Side-chain replacements in a nanobody designed against a Fusobacterium transcriptional regulator

The target was a transcriptional regulator from Fusobacterium, possibly a single domain of it.

Target sequence: MEQIILKNQTSILTAEEVASICKVKIGKAYQIIRVLNKELEKKGFLTLRGRVNREYLLERLGLKESA

Starting nanobody, numbered sequentially along the chain: AVQLQASGGGFVQPGGSLRLSCAASGFTSSIFTDGWFRQAPGKEREFVSAIDALLGITYYADSVKGRFTISRDNSKNTVYLQMNSLRAEDTATYYCARVEDSDEDTVGRPEEYSVWGQGTQVTVSS

Modelled complex:
């Protein structure tokens, strides 16, 4: 089965998931989320407290190649 | 492995300024916190300042707020401590240290830091 990956279909991460991905304490994960969501809000995106866009996290950490 | 080298200490009159540097080599991660601690003779090592390398969040002990500024130059893998309005009580050996994981509760605890530089002496006297 072939699947077409549509741009803009990304998961929303919890602080626990961010802590796991980044291998950091939960307090650091909340700090990361707050900083990234402020960046996204400045770009005009809606954000959720305690949650962050997965693709944006990976891009900002340099863990994903994006154009 | 990461190695840290602190420098920039010296003798200065009260009210003067000094800039400390802590250069890192053997860098392997983008997630870490660099901290400055100091120890005067007969006293325990105390927290001075720290900066989160990923987020740029800065921390200061109450005794140095408004006088000291921590900053980081990622291109040189070096952290700086600008010390202004120096007082005799700032006299100490200053140490830089690194921890790969910290938060608001742990950043000021010397036992959390796994890598330590050699000290640089700061002496403030009239």
């Amino acid at each position: 089965m072939e699947q077409i990956i549509l741009k803009n279909q990304t998961s929303i991460l919890t602080a626990e998931e961010v802590a796991s991905i980044c291998k950091v304490k939960i307090g650091k994960a909340y700090q990361i989320i707050r900083v990234l969501n402020k960046e996204l809000e400045k770009k005009g995106f809606l954000t959720l407290r305690g949650r962050v866009n997965r693709e944006y996290l990976l891009e900002r950490l340099g863990l994903k190649e994006s154009a | 492995a990461v190695q840290l080298q602190a420098s920039g200490g010296g003798f200065v009159q009260p009210g003067g300024s000094l800039r400390l540097s802590c250069a890192a080599s053997g860098f392997t991660s983008s997630i870490f916190t660099d901290g400055w601690f100091r120890q005067a003779p007969g006293k325990e090592r105390e927290f001075v300042s720290a900066i989160d390398a990923l987020l740029g969040i800065t921390y200061y002990a109450d005794s140095v707020k408004g006088r000291f500024t921590i900053s980081r130059d990622n291109s040189k893998n070096t952290v700086y401590l600008q010390m202004n309005s120096l007082r005799a009580e700032d006299t100490a050996t200053y140490y830089c240290a690194r921890v790969e994981d910290s938060d608001e509760d742990t950043v000021g605890r010397p036992e959390e830091y796994s890598v330590w530089g050699q000290g640089t002496q700061v002496t403030v006297s009239s």

All structures and outcomes described here were predicted computationally, and none was measured in an experiment.

In trial 1, the replacement L55->V in the binder's CDR2 lowered predicted affinity. Neither this shorter-chain variant nor the starting nanobody could be placed reliably on the target, so contacts offered no explanation. The starting nanobody remained the working design.

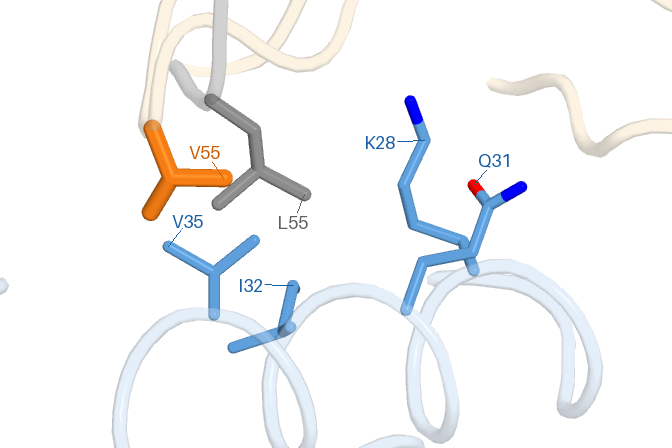
L55->V with target K28, Q31, I32 and V35, showing the old side chain in gray, the new one in orange and target residues in blue. Each close-up shows one of several predicted models, with close polar atoms joined by dashes; the discussion ignores those that don't recur across predictions.

Trial 2 combined Y59->S in CDR2 with E104->Q in CDR3, and predicted binding was reduced. The pair removed an aromatic ring and a negative charge, but the binding mode stayed uncertain and their effects could not be separated.

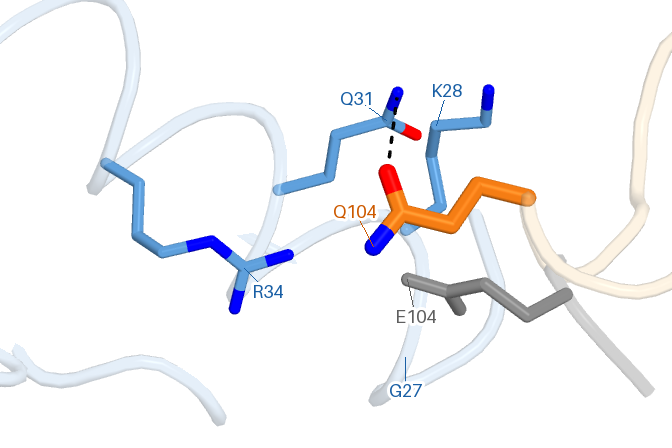
E104->Q with target G27, K28, Q31 and R34.

Trial 3, with D52->Y and L55->K in CDR2, was inferior by the score. The loop became more positive, with no dependable model of the complex to interpret.

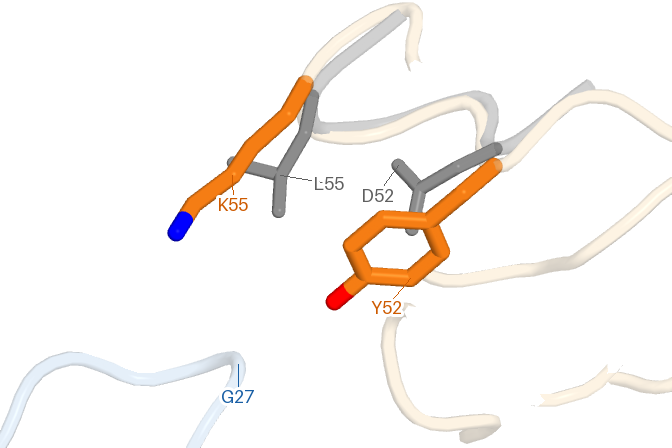
D52->Y and L55->K with target G27, the old binder superposed on the new pose.

In trial 4, E104->H gave lower predicted affinity. Placement was again unresolved, although this replacement shared with trial 2 the loss of a CDR3 carboxylate.

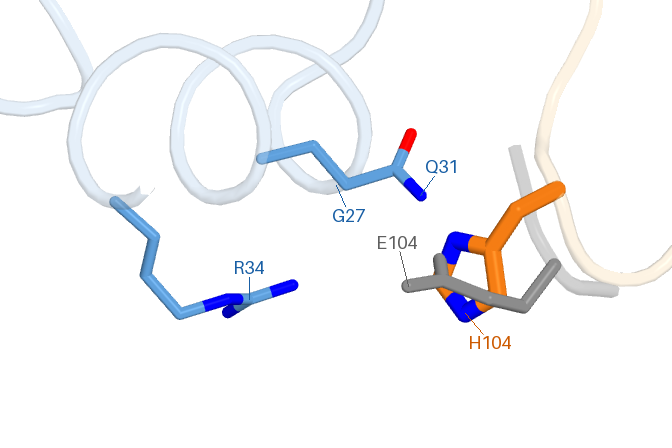
E104->H with target G27, Q31 and R34.

Trial 5 introduced S102->Y and T106->I, and the variant was predicted to bind more weakly. Small polar CDR3 residues became bulkier and more hydrophobic, but no contacts could be assigned.

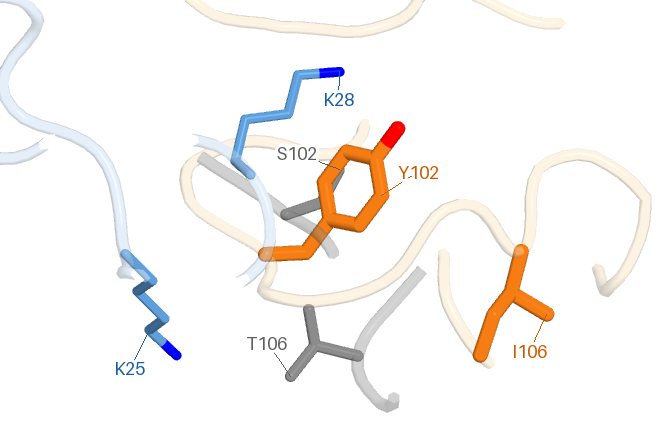
S102->Y and T106->I with target K25 and K28.

In trial 6, L54->F in CDR2 greatly improved predicted binding. The nanobody now adopted a well-defined position, with F54 against target I32, R60 and L61 and a backbone hydrogen bond to R60. The aromatic ring probably filled this largely nonpolar patch more fully than leucine, anchoring the loop. This variant became the working design.

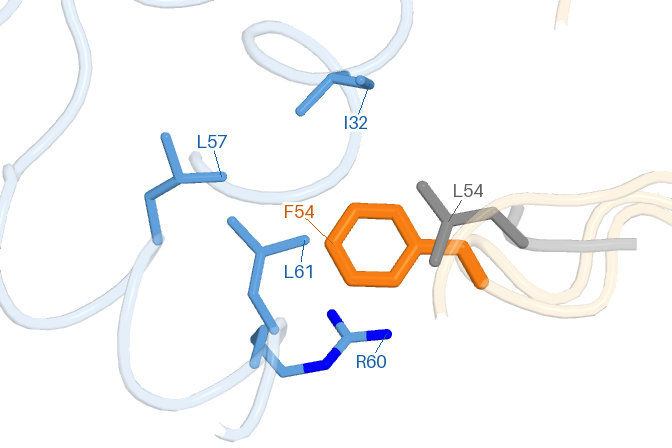
L54->F with target I32, L57, R60 and L61.

Trial 7 paired T33->V in CDR1 with S102->A in CDR3, and predicted affinity was higher. Each replacement removed a hydroxyl while preserving its contact with target K28, a marginal one at position 33 and a backbone hydrogen bond at 102. Elsewhere, binder D103 gained contact with K28 and binder E104 formed a hydrogen bond to target Q31, while binder I57 loosened from Q31. Neither replacement could be credited alone, and both were carried forward.

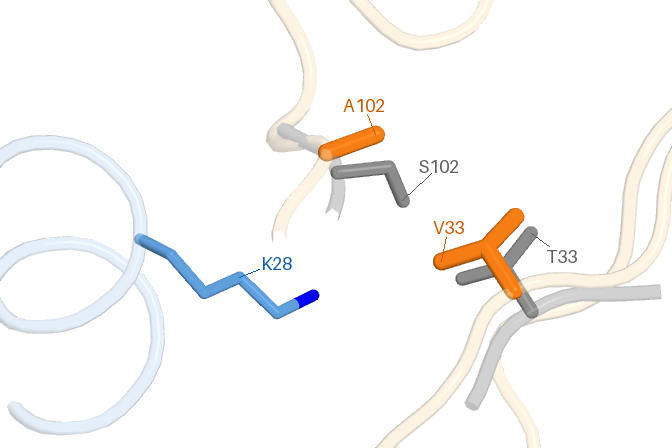
T33->V and S102->A with target K28.

In trial 8, E104->W sharply reduced predicted binding. The glutamate had formed a salt bridge with target R34 and a hydrogen bond to target Q31, whereas tryptophan only grazed Q31. Binder I57 regained contact with Q31, but binder D103 left target G27. A need for an acidic partner to R34 would also fit trials 2 and 4.

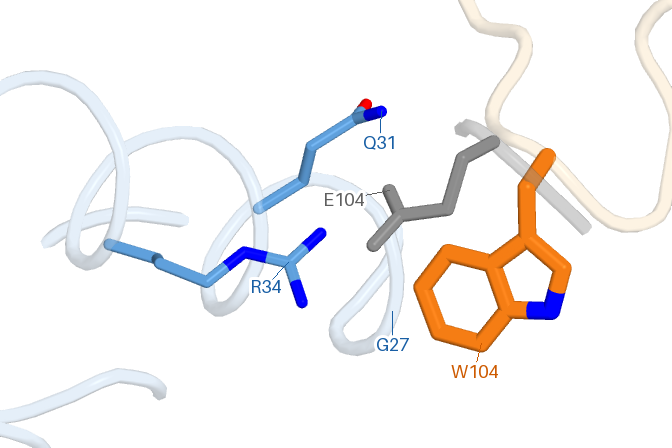
E104->W with target G27, Q31 and R34.

Trial 9, with V33->Y and D103->Q, was far inferior by the score. Y33 formed a hydrogen bond to target K28, while Q103 traded the aspartate's contacts with target G27, K28 and Q31 for target K25. Binder Y59 lost its hydrogen bond to Q31, and binder D101 lost its hold on target V24 and the K25 backbone. These losses apparently outweighed the new bond, though neither replacement was isolated.

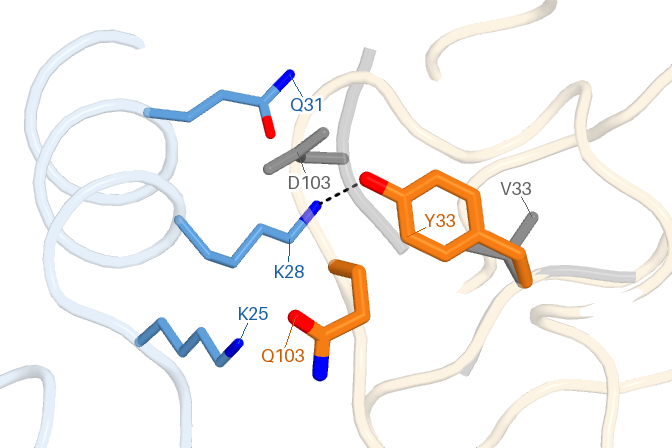
V33->Y and D103->Q with target K25, K28 and Q31, the old binder superposed on the new pose.

In trial 10, the CDR2 replacement G56->R gave a variant predicted to bind more tightly. Glycine had made no persistent contact, and arginine lay near target R60, where like charges would ordinarily repel. The contacts therefore did not explain the gain. R56 was retained in the working design.

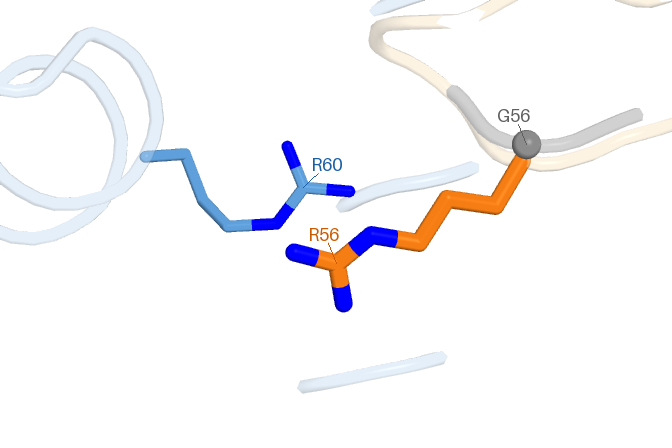
G56->R with target R60.

In trial 11, I31->S in CDR1 gave much lower predicted affinity. Isoleucine had rested against target C22 and L61, whereas the small, polar serine made no lasting contact. Binder F54 also lost its packing and hydrogen bond with target R60, and binder D103 parted from target Q31. I31 thus seemed both to cover a hydrophobic surface and to steady F54, which shared target L61 with it.

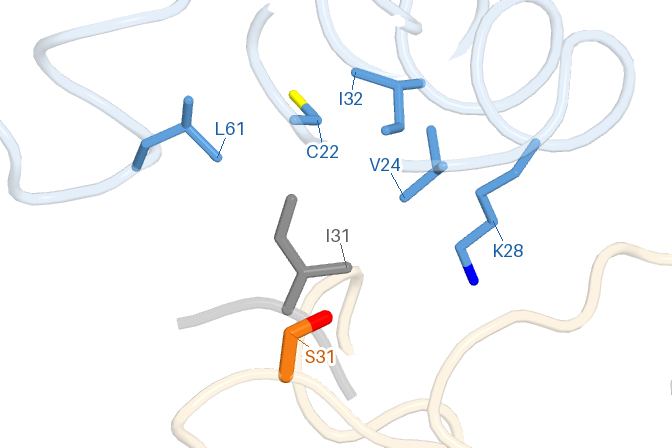
I31->S with target C22, V24, K28, I32 and L61.

Trial 12 introduced V33->K, and predicted binding was strongly reduced. Where valine had brushed target K28, lysine brought a like charge close to it. Binder I31 gained contact with target V24, but binder Y59 and D101 lost the same interactions as in trial 9. Because uncharged tyrosine had accompanied those losses too, size at position 33 may have mattered as well as repulsion.

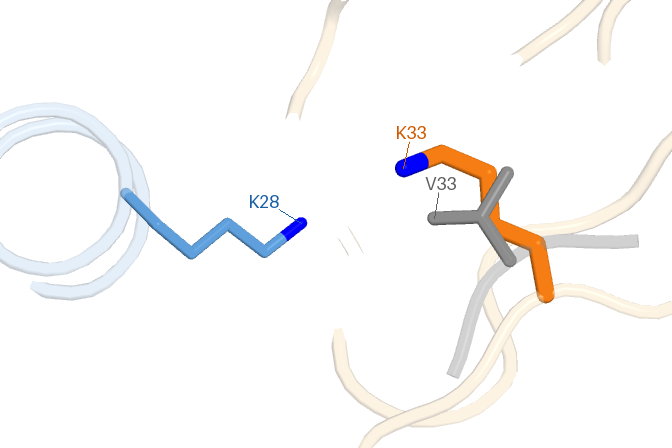
V33->K with target K28.

In trial 13, D101->Y in CDR3 lowered predicted affinity. Aspartate had lain against target V24 and K25, hydrogen-bonded to the K25 backbone, whereas tyrosine met target G27, K28 and Q31. Binder I31 and E100 gained contacts, but binder Y59 and A102 lost their hydrogen bonds and binder D103 left G27. The ring appeared to intrude on a surface already served by other binder residues.

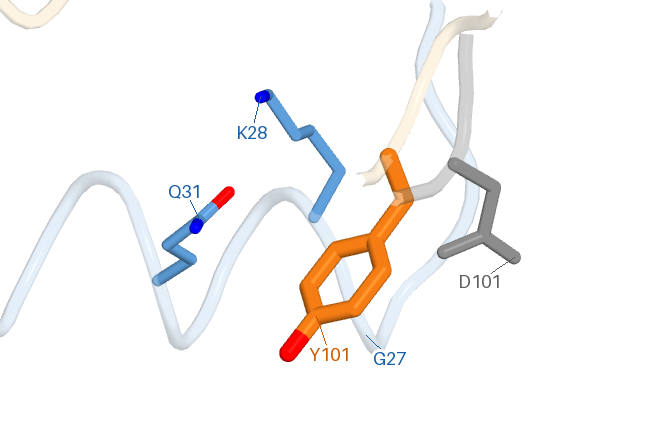
D101->Y with target G27, K28 and Q31, the old binder superposed on the new pose.

Trial 14, with I57->D in CDR2, was far inferior by the score. Both side chains made only glancing contact with target Q31, yet binder D103 and E104 lost their interactions with that glutamine. The cost was plausibly indirect, with the added carboxylate disturbing the acidic CDR3 or removing nonpolar support from the loops.

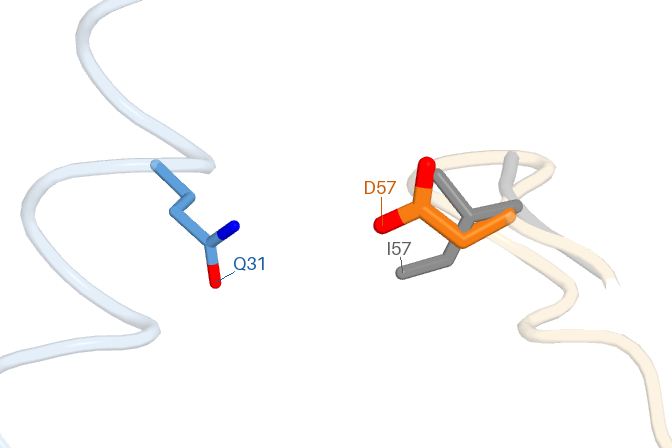
I57->D with target Q31, the old binder superposed on the new pose.

Trial 15 combined F54->P and L55->I, and the variant was predicted to bind much more weakly. F54 had engaged target I32, R60 and L61, and L55 had covered target Q31, I32 and V35. Afterward the nanobody could no longer be placed reliably. Proline lacks an aromatic ring and constrains the backbone, making it a likely cause, but isoleucine's different branching may also have contributed.

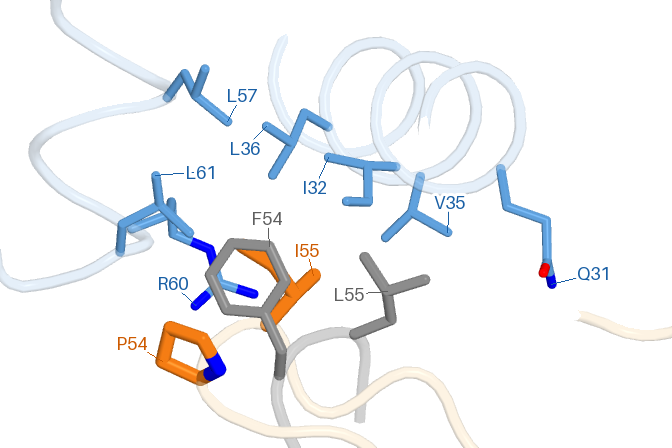
F54->P and L55->I with target Q31, I32, V35, R60 and L61.

In trial 16, D103->R reduced predicted binding. Arginine kept the aspartate's contacts with target G27 and K28 but not Q31, and binder E104 also lost its packing against Q31. A long, positive side chain probably suited the surroundings of K28 less well than a short, acidic one.

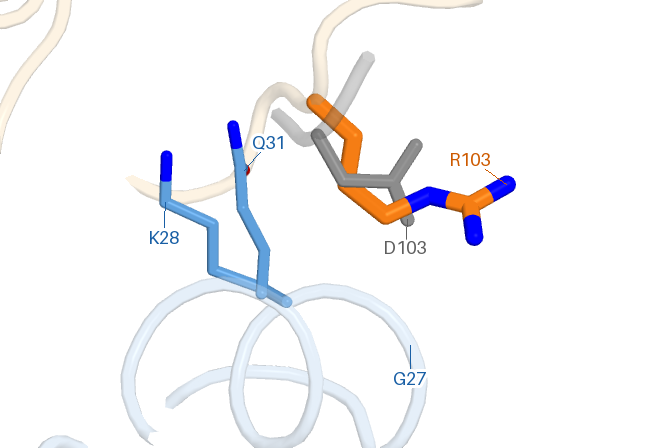
D103->R with target G27, K28 and Q31.

In trial 17, D103->W gave lower predicted affinity. Tryptophan met target G27, K28 and Q31 as aspartate had, but binder E104 again lost its packing against Q31. Together with trial 16, this suggested that added bulk at 103 disturbed its neighbor, that the negative charge was useful, or both.

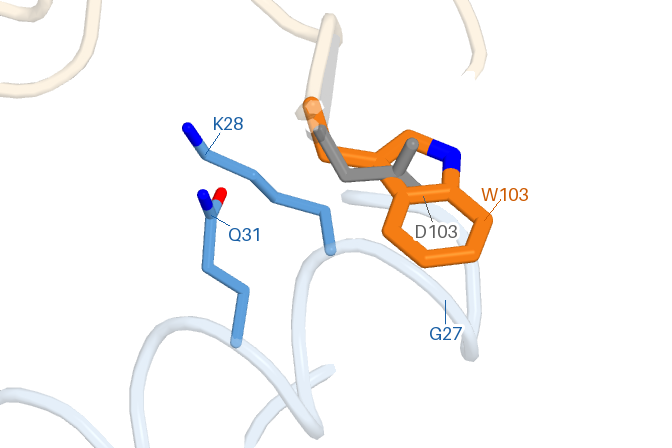
D103->W with target G27, K28 and Q31.

The best design overall was the working design from trial 10, carrying T33->V, L54->F, G56->R and S102->A. Its predicted affinity was far higher than that of the starting nanobody, and its interface was modelled with confidence.

Final sequence: AVQLQASGGGFVQPGGSLRLSCAASGFTSSIFVDGWFRQAPGKEREFVSAIDAFLRITYYADSVKGRFTISRDNSKNTVYLQMNSLRAEDTATYYCARVEDADEDTVGRPEEYSVWGQGTQVTVSS

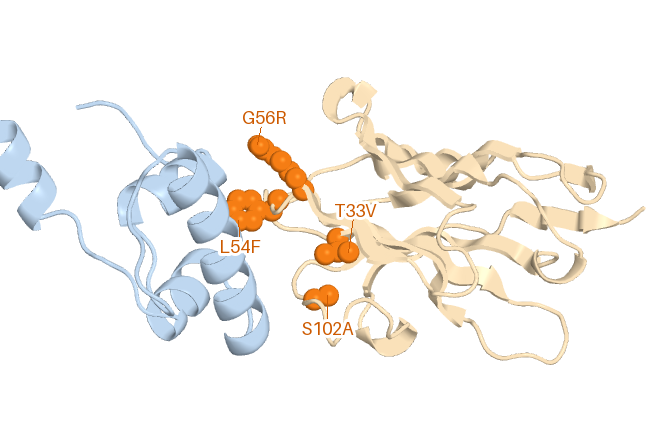
The final complex, with the target in pale blue, the binder in pale orange and side chains that differ from the start as orange spheres.

The predictions favored a binder with hydrophobic side chains against the target's helices: an aromatic F54 on target I32, R60 and L61, an aliphatic I31 on target C22 and L61, and L55 on target Q31, I32 and V35. Beside these they favored acidic residues facing the target's basic surface, with E104 bridging to target R34 and bonding to Q31, D101 at the target K25 backbone, and a compact D103 by target K28. Binder D52 added a salt bridge to K28, and binder S30, Y59 and A102 added hydrogen bonds, although none of these was tested alone. Arginine was preferred to glycine at binder position 56 for unexplained reasons.

The predictions disfavored a small polar residue at binder position 31, a long or positive one at 33, an acid at 57, and bulky substitutes for the acids at 101, 103 and 104. They also disfavored every variant that altered L55, including the one with proline at 54.